# Side-chain preferences at a nanobody interface with a WYL domain-containing protein

The starting design is a 123-residue nanobody that sits against a WYL domain-containing protein, engaging it through its three complementarity-determining loops (CDRs) and part of its framework. All structures, and the direction of every change in binding, come from computation and have not been checked by experiment.

Target sequence: MPAPSRPLPRPFSYHWGNGRVVEEASYTGRHHEPAIQLLEYDDGEAAGSWSIRFCFYNKEGRFQRSPLVVSEDELEGLRATLAQTPRLRALLRRLVQED

Starting nanobody: QVQLQESGGGLVQAGGSLRLSCAASERLSSINVIGWFRQAPGREREFLAQINLKRDTTYYAESVKDRTTISRDNAKNTVYLEMNNLNADDTGIYFCAAWVQLPGNPDTYRVYWGQGTQVTVSS

Predicted structure:
């Protein structure tokens, strides 16, 4: 099933900067909800930059600090939602594309 | 626990201006971010603007940034959204939302939504 929608944009806070989650590809699996996110920084030393964040949420929708684990059967669900996040998808292409 | 109440909606003539209020049940200093969204019939909820109340920084959706201002009044525990040059596409229900950071990690927030206020733009 597709993940329940969390509002976008929404805030995040790190010691090197605060900002907004502006795009999110996610999929609600049986045990957790893997997510790949585009972070855009508004302040701090990181201001004006962005990051890809690989993370997951539990069944209650709470952000988890544990490593992201994506099962093979979740890949198509994530791929489908990545089609709707063009900035994030472009950065991920740069990550996996070789010259 | 934060309760939010939007006000200031109603019927507005095309080309006119609007000022919406989002009154919070808590001091603004206890809230991290307040944002404004809208939802037109048959469409998904659309982000408009937000203010980070701890840093006093703002961010606007590209589609509306040239005619939209978000501001705050701490004494009234209220955040405002002003929009100018309204048109029929601005018709919808306008919601404010508040994020309050939970202890522990950078993306753990509780979000609270207002009930919404209707804005209708007539030609």
């Amino acid at each position: 099933m597709p993940a329940p929608s969390r509002p976008l944009p929404r805030p995040f806070s790190y010691h090197w900067g605060n900002g907004r989650v502006v795009e999110e590809a996610s999929y609600t699996g049986r045990h957790h909800e893997p997510a790949i996110q585009l972070l855009e920084y508004d302040d701090g030393e990181a201001a004006g930059s962005w990051s890809i964040r690989f993370c997951f949420y539990n069944k209650e929708g709470r952000f988890q600090r544990s490593p992201l684990v994506v099962s093979e059967d979740e890949l198509e669900g994530l791929r489908a939602t990545l089609a709707q996040t063009p900035r994030l998808r472009a950065l991920l292409r740069r990550l996996v594309q070789e010259d | 626990q934060v309760q939010l109440q939007e006000s200031g909606g109603g019927l507005v003539q095309a080309g006119g201006s609007l000022r919406l209020s989002c009154a919070a049940s808590e001091r603004l200093s206890s809230i991290n971010v307040i944002g404004w969204f809208r939802q037109a019939p048959g469409r998904e909820r659309e982000f408009l603007a937000q203010i980070n109340l701890k840093r006093d920084t703002t961010y606007y959706a590209e589609s509306v940034k040239d005619r939209t201002t978000i501001s705050r009044d701490n004494a009234k525990n209220t955040v405002y959204l002003e929009m100018n040059n309204l048109n029929a596409d601005d018709t919808g229900i306008y919601f404010c939302a508040a994020w309050v950071q939970l202890p522990g990690n950078p993306d753990t927030y509780r979000v609270y939504w207002g009930q919404g206020t209707q804005v209708t733009v007539s030609s």

Numbering is sequential along each chain and follows no antibody scheme. The nanobody's Val33, Phe47, Trp99, Tyr109 and Trp113 lie along the target's proline-rich stretch from Pro7 to Pro11. In CDR2, Gln50 and Tyr59 meet target Arg20, and Arg55 pairs with target Asp43. CDR3 residues 105 to 107 reach target Ser13, Tyr14, Arg53, Tyr57, Phe63 and Arg65.

Each variant is compared with the parent sequence, meaning the best design up to that point. All mutations are in the nanobody.

## 1. Positions 59 and 107

Mutating tyrosine 59 to aspartate and aspartate 107 to tryptophan is predicted to be harmful. In the parent, Tyr59 rests against target Arg20, while Asp107 forms a salt bridge with target Arg53, hydrogen-bonds to Tyr57 and touches Phe63. The variant cannot be placed reliably on the target, and the two mutations cannot be judged separately.

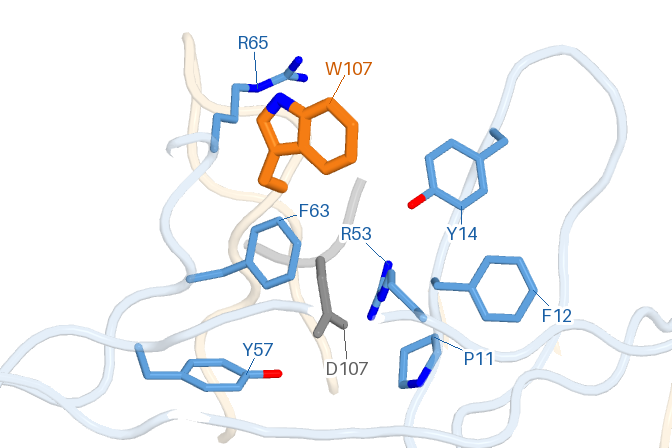
Aspartate 107 to tryptophan, overlaid on the parent's pose near target Arg53, Tyr57 and Phe63, with the old side chain gray, the new one orange and target residues blue. In every panel, a dashed line is a polar contact in that particular model; the description keeps to bonds found in a majority of the models.

## 2. Positions 106 and 109

With proline 106 to glycine and tyrosine 109 to tryptophan, both in CDR3, predicted binding is stronger. Tyr109 touches target Pro11, whereas the larger tryptophan covers Pro11, Phe12 and Ser13 and hydrogen-bonds to the Pro11 backbone. Gly106 only grazes target Phe63 and Arg65, giving up the proline's contacts with Ser13 and Tyr14, including a backbone hydrogen bond. Either wider coverage or a more flexible loop could account for the gain. This variant becomes the parent sequence.

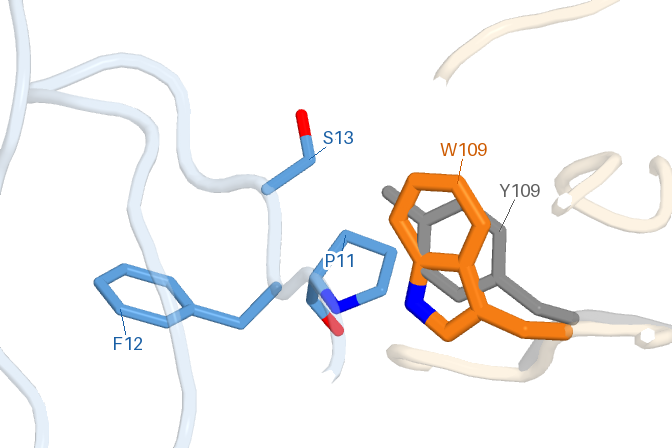
Tyrosine 109 to tryptophan, with target Pro11, Phe12 and Ser13.

## 3. Position 107

Changing aspartate 107 to glycine is predicted to be very harmful. The aspartate bridges to target Arg53, hydrogen-bonds to the Ser13 backbone and lies against Phe12 and Phe63. Without it, no dependable pose emerges, suggesting that this side chain anchors CDR3.

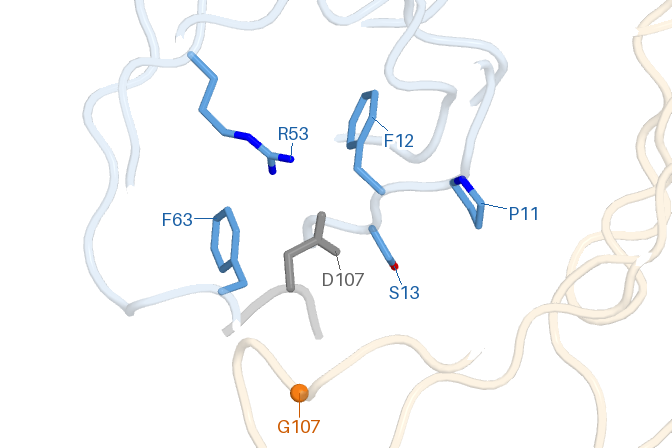
Aspartate 107 to glycine, overlaid on the parent's pose near target Phe12, Ser13, Arg53 and Phe63.

## 4. Position 52

Asparagine 52 to tryptophan, in CDR2, leaves predicted binding essentially unchanged. The asparagine brushes target Asn18 and Asp43. The tryptophan spreads over Pro11, Phe12, Ser13 and Asn18, and nanobody Thr57 gains contact with Asp43. The added contact brings no evident benefit, and the parent is retained.

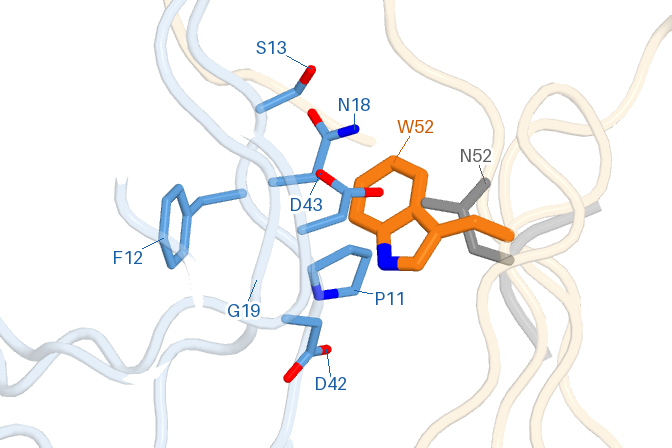
Asparagine 52 to tryptophan, with target Pro11, Phe12, Ser13, Asn18 and Asp43.

## 5. Position 59

Predicted binding is weaker after mutation of tyrosine 59 to glutamine. The nanobody adopts a different pose, in which residue 59 meets target Pro9 instead of Arg20. An aromatic ring offers arginine a broad, electron-rich face that glutamine lacks, which may help hold CDR2 in place.

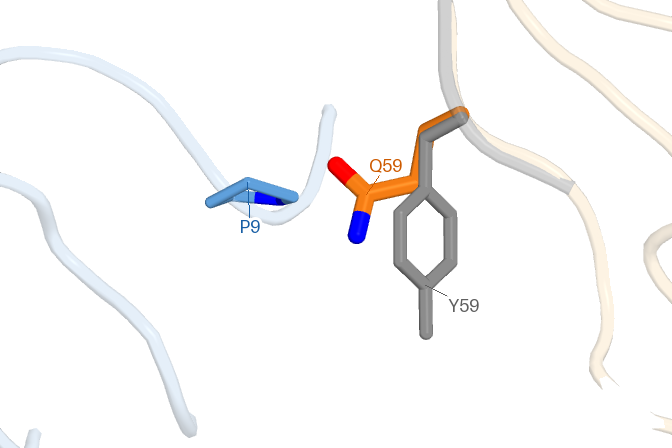
Tyrosine 59 to glutamine near target Pro9, with the parent overlaid on the new pose.

## 6. Position 108

Threonine 108 to arginine, in CDR3, is predicted to be harmless but no improvement. Where the threonine skims target Phe63, the arginine lies against Arg62 and Phe63 and hydrogen-bonds to the Phe63 backbone. Its positive charge also approaches that of Arg62, so repulsion may cancel the gain. The mutation is not kept.

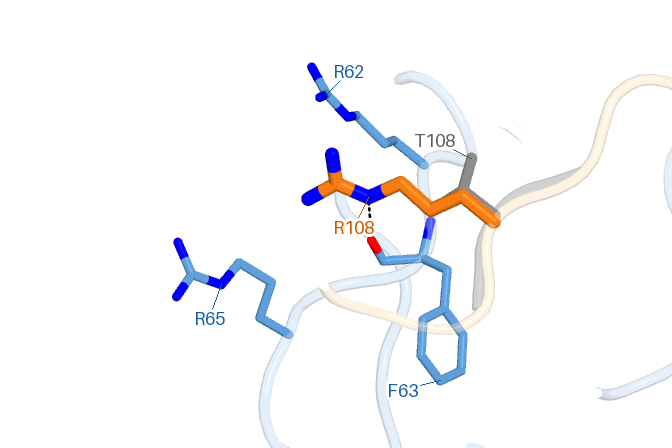
Threonine 108 to arginine, with target Arg62, Phe63 and Arg65.

## 7. Position 99

Mutation of tryptophan 99 to valine makes predicted binding much weaker. This residue, at the base of CDR3, lies against target Pro7, Arg10 and Pro11, and the variant has no reliable pose. Proline rings stack well on aromatic surfaces, and valine is probably too small to substitute.

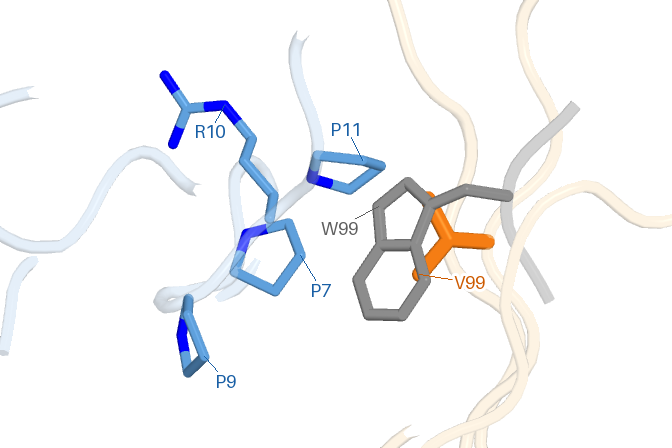
Tryptophan 99 to valine, with target Pro7, Pro9, Arg10 and Pro11.

## 8. Positions 34 and 105

Together, isoleucine 34 to methionine and asparagine 105 to aspartate are predicted to be helpful. Position 34, in CDR1, makes no consistent target contact in either form. Asn105 touches target Arg65, whereas Asp105 forms a salt bridge with Arg62, and nanobody Asp107 now also presses against target Arg53. Added negative charge plausibly suits this arginine-rich patch, although an indirect effect of Met34 cannot be excluded. Both mutations enter the parent sequence.

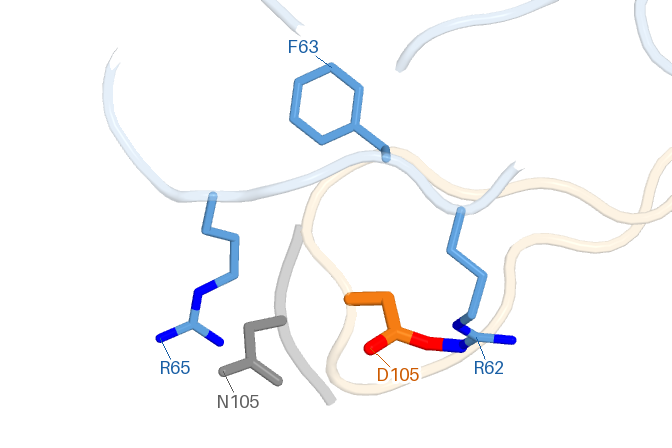
Asparagine 105 to aspartate, with target Arg62, Phe63 and Arg65.

## 9. Position 107

In the updated parent, aspartate 107 to glycine again gives far weaker predicted binding. The Arg53 salt bridge and the contacts with target Phe12, Ser13 and Phe63 disappear, and nanobody Trp109 loses its hydrogen bond to the Pro11 backbone. The nearby Asp105 apparently cannot stand in for Asp107.

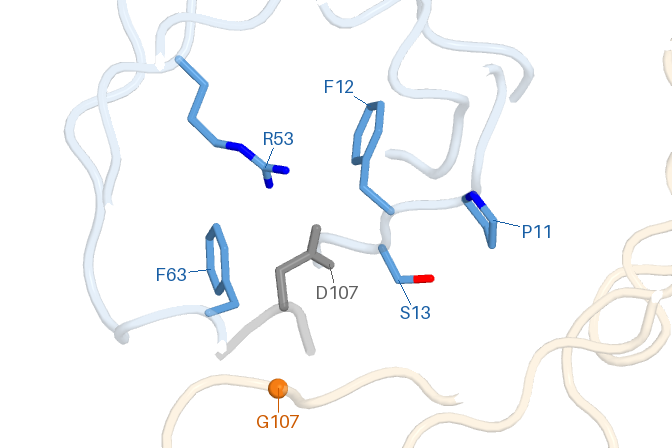
Aspartate 107 to glycine, with target Pro11, Phe12, Ser13, Arg53 and Phe63.

## 10. Position 108

Replacing threonine 108 with serine is predicted to be harmful. In this parent, the threonine touches target Arg62 and hydrogen-bonds to the Phe63 backbone, but serine keeps only a glancing contact with Phe63. Since arginine was tolerated in an earlier parent, this position may need more bulk than serine provides.

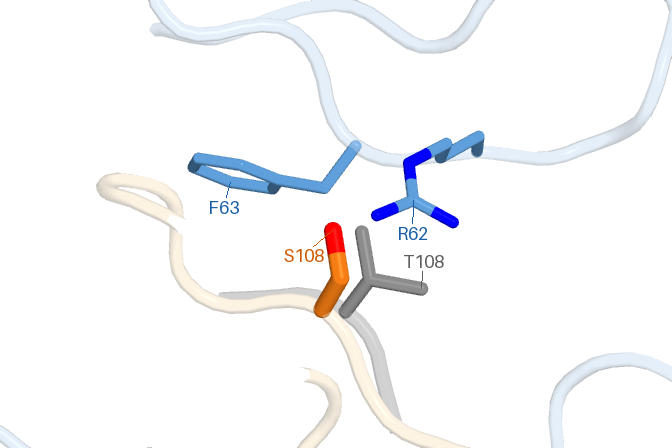
Threonine 108 to serine, with target Arg62 and Phe63.

## 11. Position 109

Reverting tryptophan 109 to tyrosine is predicted to be neutral. Tyrosine still covers target Pro11 and Phe12, but loses Ser13 and the hydrogen bond to the Pro11 backbone. Those interactions therefore seem dispensable, hinting that Gly106 contributed to the gain in variant 2. The parent keeps its tryptophan.

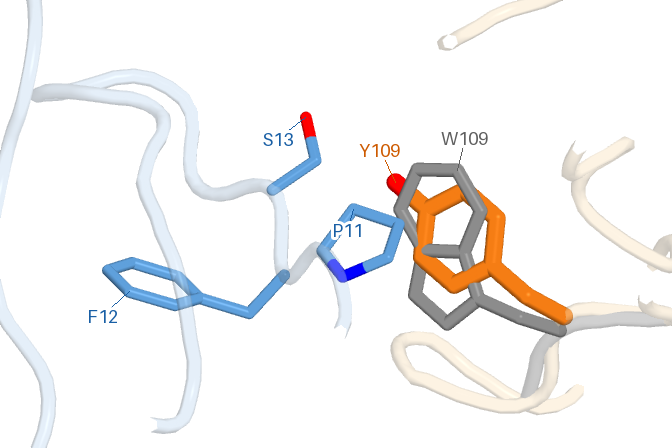
Tryptophan 109 to tyrosine, with target Pro11, Phe12 and Ser13.

## 12. Position 109

Tryptophan 109 to glutamine yields stronger predicted binding. Glutamine keeps contact with target Pro11, leaves Phe12 and trades the Pro11 backbone hydrogen bond for one to Ser13. Elsewhere, nanobody Gly106 gains a backbone-to-backbone hydrogen bond with Ser13, Asp105 meets Tyr14, and framework Arg45 reaches Ala3. Asp107 no longer lies against target Phe12 or Arg53, though the salt bridge persists. A slimmer polar side chain may let CDR3 settle along the target strand better than either aromatic residue does. Gln109 is carried forward.

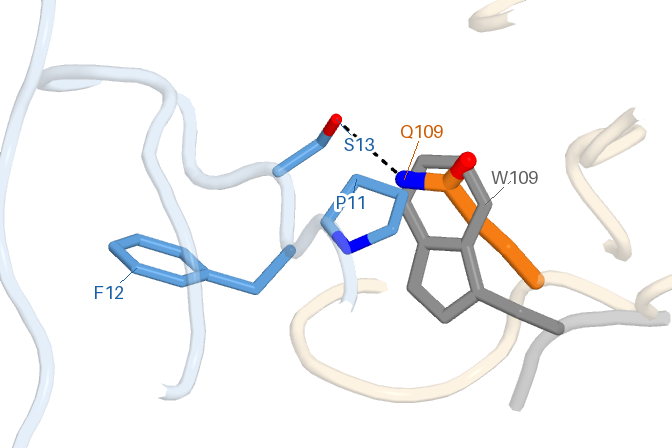
Tryptophan 109 to glutamine, with target Pro11, Phe12 and Ser13.

## 13. Positions 59 and 107

The combination of tyrosine 59 to phenylalanine and aspartate 107 to asparagine is predicted to be very harmful. Phe59 stays against target Arg20 but lacks the hydrogen bond that tyrosine now makes to it. Asp107 in this parent bridges to both target Arg10 and Arg53 and hydrogen-bonds to Tyr57, whereas neutral Asn107 merely touches Tyr14 and Phe63. Nanobody Asp105 exchanges Tyr14 for a salt bridge with Arg62, and Gly106 loses its bond to Ser13. The missing charge is the likelier cause, although it is not isolated here.

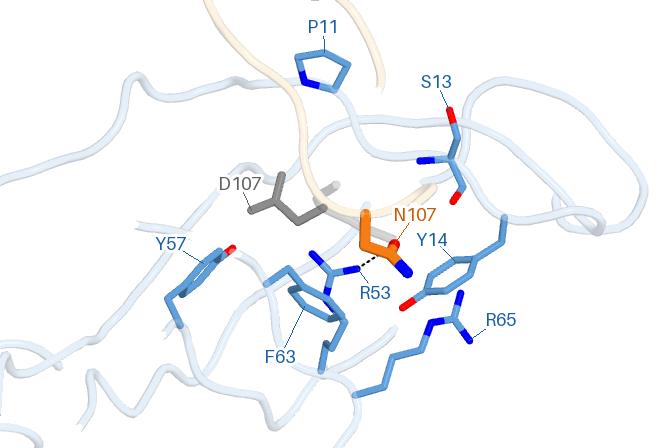
Aspartate 107 to asparagine, with target Tyr14, Arg53, Tyr57 and Phe63.

## 14. Positions 105 and 107

Predicted binding is much weaker with aspartate 105 to asparagine and aspartate 107 to glycine. In the parent, these residues engage target Tyr14 and the Arg10, Arg53 and Tyr57 cluster, respectively. The variant has no trustworthy pose. Gly107 alone was severely damaging in earlier parents, so little can be inferred about position 105.

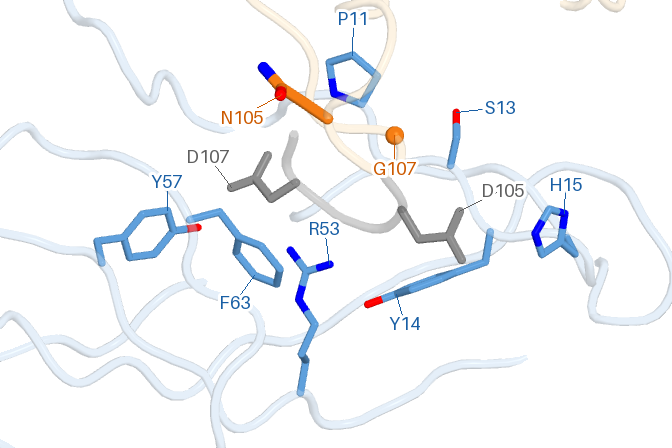
Aspartate 105 to asparagine and aspartate 107 to glycine, overlaid on the parent's pose near target Tyr14, Arg53, Tyr57 and Phe63.

## 15. Positions 55 and 59

Arginine 55 to serine with tyrosine 59 to phenylalanine is predicted to be harmless overall. A hydrogen bond from Ser55 replaces the salt bridge to target Asp43, while nanobody Thr57 also bonds to Asp43 and touches Asp42. Phe59 remains against target Arg20 without a hydrogen bond. CDR3 loses contacts with Pro11, Ser13 and Tyr14, for which the new CDR2 interactions may compensate. Neither mutation is adopted, but the tolerance of Phe59 further implicates Asn107 in variant 13.

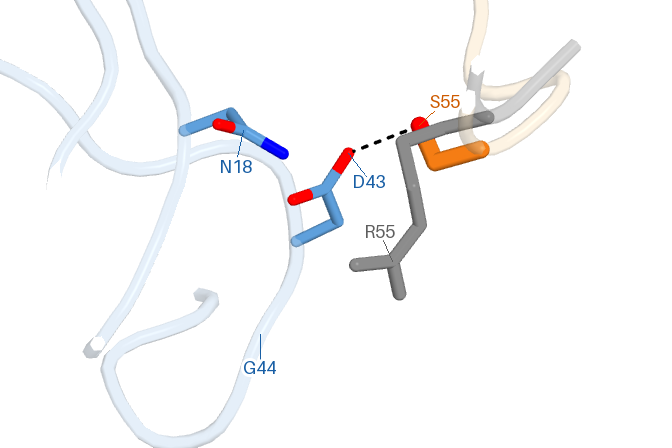
Arginine 55 to serine, with target Asn18, Asp43 and Gly44.

## 16. Positions 50 and 107

Mutating glutamine 50 to asparagine and aspartate 107 to phenylalanine sharply weakens predicted binding. The first shortens a side chain touching target Arg20, and the second removes the charge paired with Arg10 and Arg53. No credible pose results. This fits the other substitutions at 107 and leaves the effect of Asn50 unresolved.

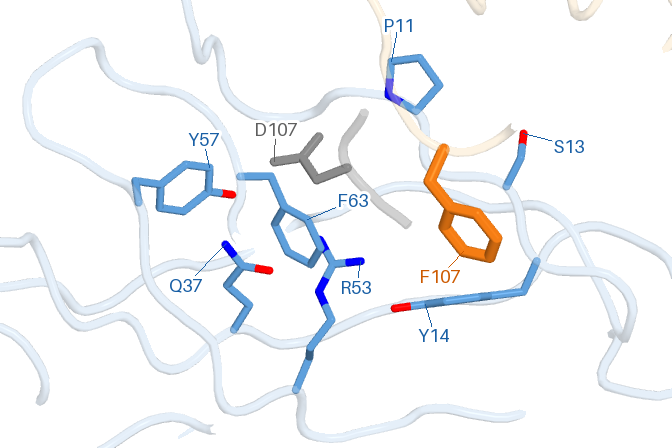
Aspartate 107 to phenylalanine, overlaid on the parent's pose near target Arg53, Tyr57 and Phe63.

## 17. Positions 102 and 104

Leucine 102 to tyrosine and glycine 104 to aspartate, both in CDR3, are jointly predicted to be harmful. Tyr102 reaches target Arg62, where leucine has no lasting contact, but Asp104 finds no partner and loses glycine's slight contact with Arg65. The Asp105 contact with target Tyr14, the Gly106 bond to Ser13 and the Asp107 bridge to Arg10 all vanish. Either mutation may have shifted the loop.

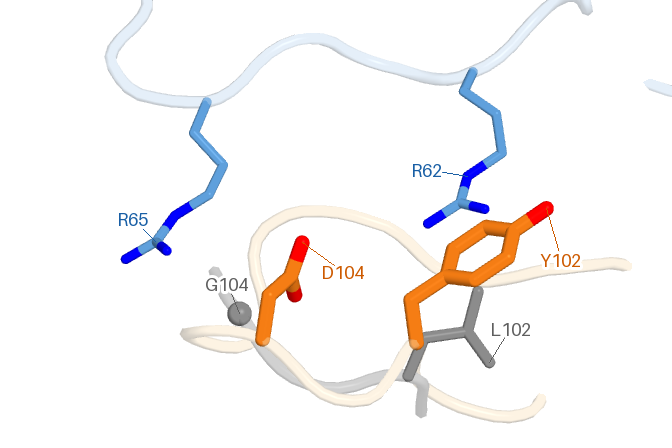
Leucine 102 to tyrosine and glycine 104 to aspartate, with target Arg62 and Arg65.

## 18. Position 59

With tyrosine 59 to arginine, predicted binding is far weaker. The ring contact and hydrogen bond to target Arg20 are removed, and the complex cannot be modelled with confidence. Repulsion between the two arginines may compound the loss of the ring, which would explain a larger penalty than glutamine incurred.

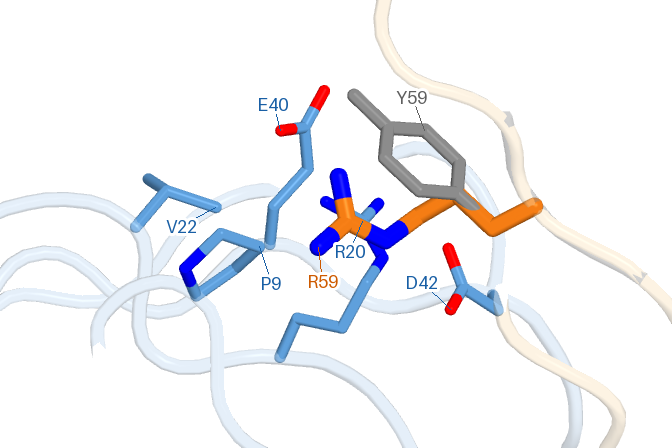
Tyrosine 59 to arginine, overlaid on the parent's pose near target Arg20, Glu40 and Asp42.

## 19. Position 104

Glycine 104 to alanine has no appreciable effect on predicted binding. Alanine meets target Tyr14 and His15 instead of grazing Arg65. Nanobody Leu102 gains contact with Pro11 as Gln109 loses it, and Asp105 exchanges Tyr14 for a backbone hydrogen bond with Ser13. Contacts seem merely redistributed, and the parent stands.

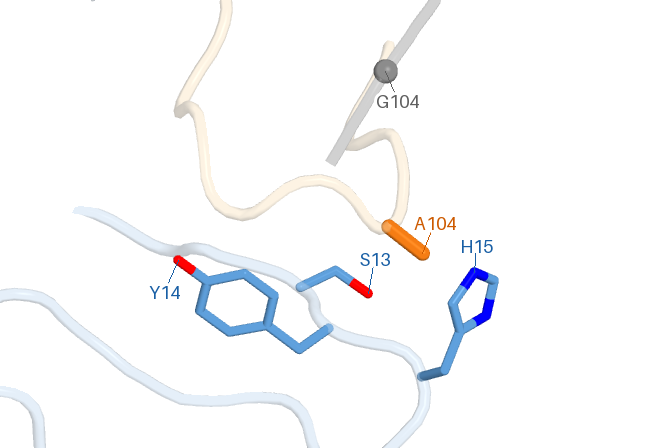
Glycine 104 to alanine near target Ser13, Tyr14 and His15, with the parent overlaid on the new pose.

## The resulting design and the target's preferences

Variant 12 is the best design overall. It carries isoleucine 34 to methionine, asparagine 105 to aspartate, proline 106 to glycine and tyrosine 109 to glutamine. Its predicted binding is far stronger than that of the starting design, although the modelled interface is only moderately confident.

Final nanobody: QVQLQESGGGLVQAGGSLRLSCAASERLSSINVMGWFRQAPGREREFLAQINLKRDTTYYAESVKDRTTISRDNAKNTVYLEMNNLNADDTGIYFCAAWVQLPGDGDTQRVYWGQGTQVTVSS

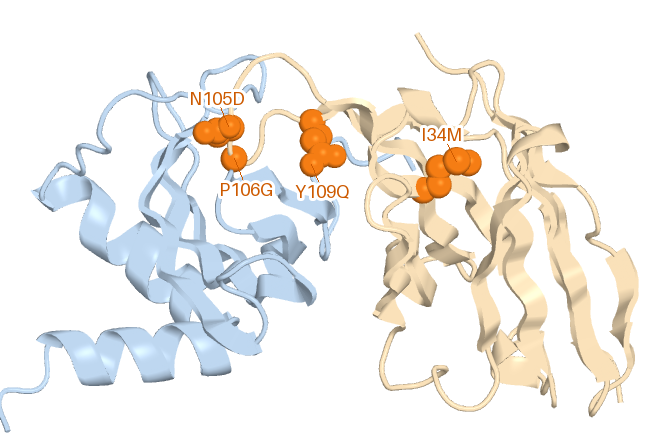
The final complex, with the target pale blue, the nanobody pale orange and side chains that differ from the start as orange spheres.

The predictions favor, above all, an aspartate at nanobody position 107, facing target Arg10, Arg53 and Tyr57. They also favor a large aromatic residue at 99 against target Arg10 and Pro11, and an aromatic ring at 59 against Arg20, where the hydroxyl appears optional. Along target Pro11 to Tyr14, glutamine at 109 is preferred to an aromatic residue. Gly106 and Asp105 accompany it, though each was introduced with another mutation. Framework Phe37, Arg45, Phe47 and Trp113 cover the target's N-terminal segment but were never varied.

Positions 52, 55 and 104 tolerate some substitutions without predicted gain, so extra contact alone is not enough. The changes to avoid are removing the charge at 107, shrinking Trp99 or Thr108, and replacing the ring at 59, especially with a positive charge beside target Arg20.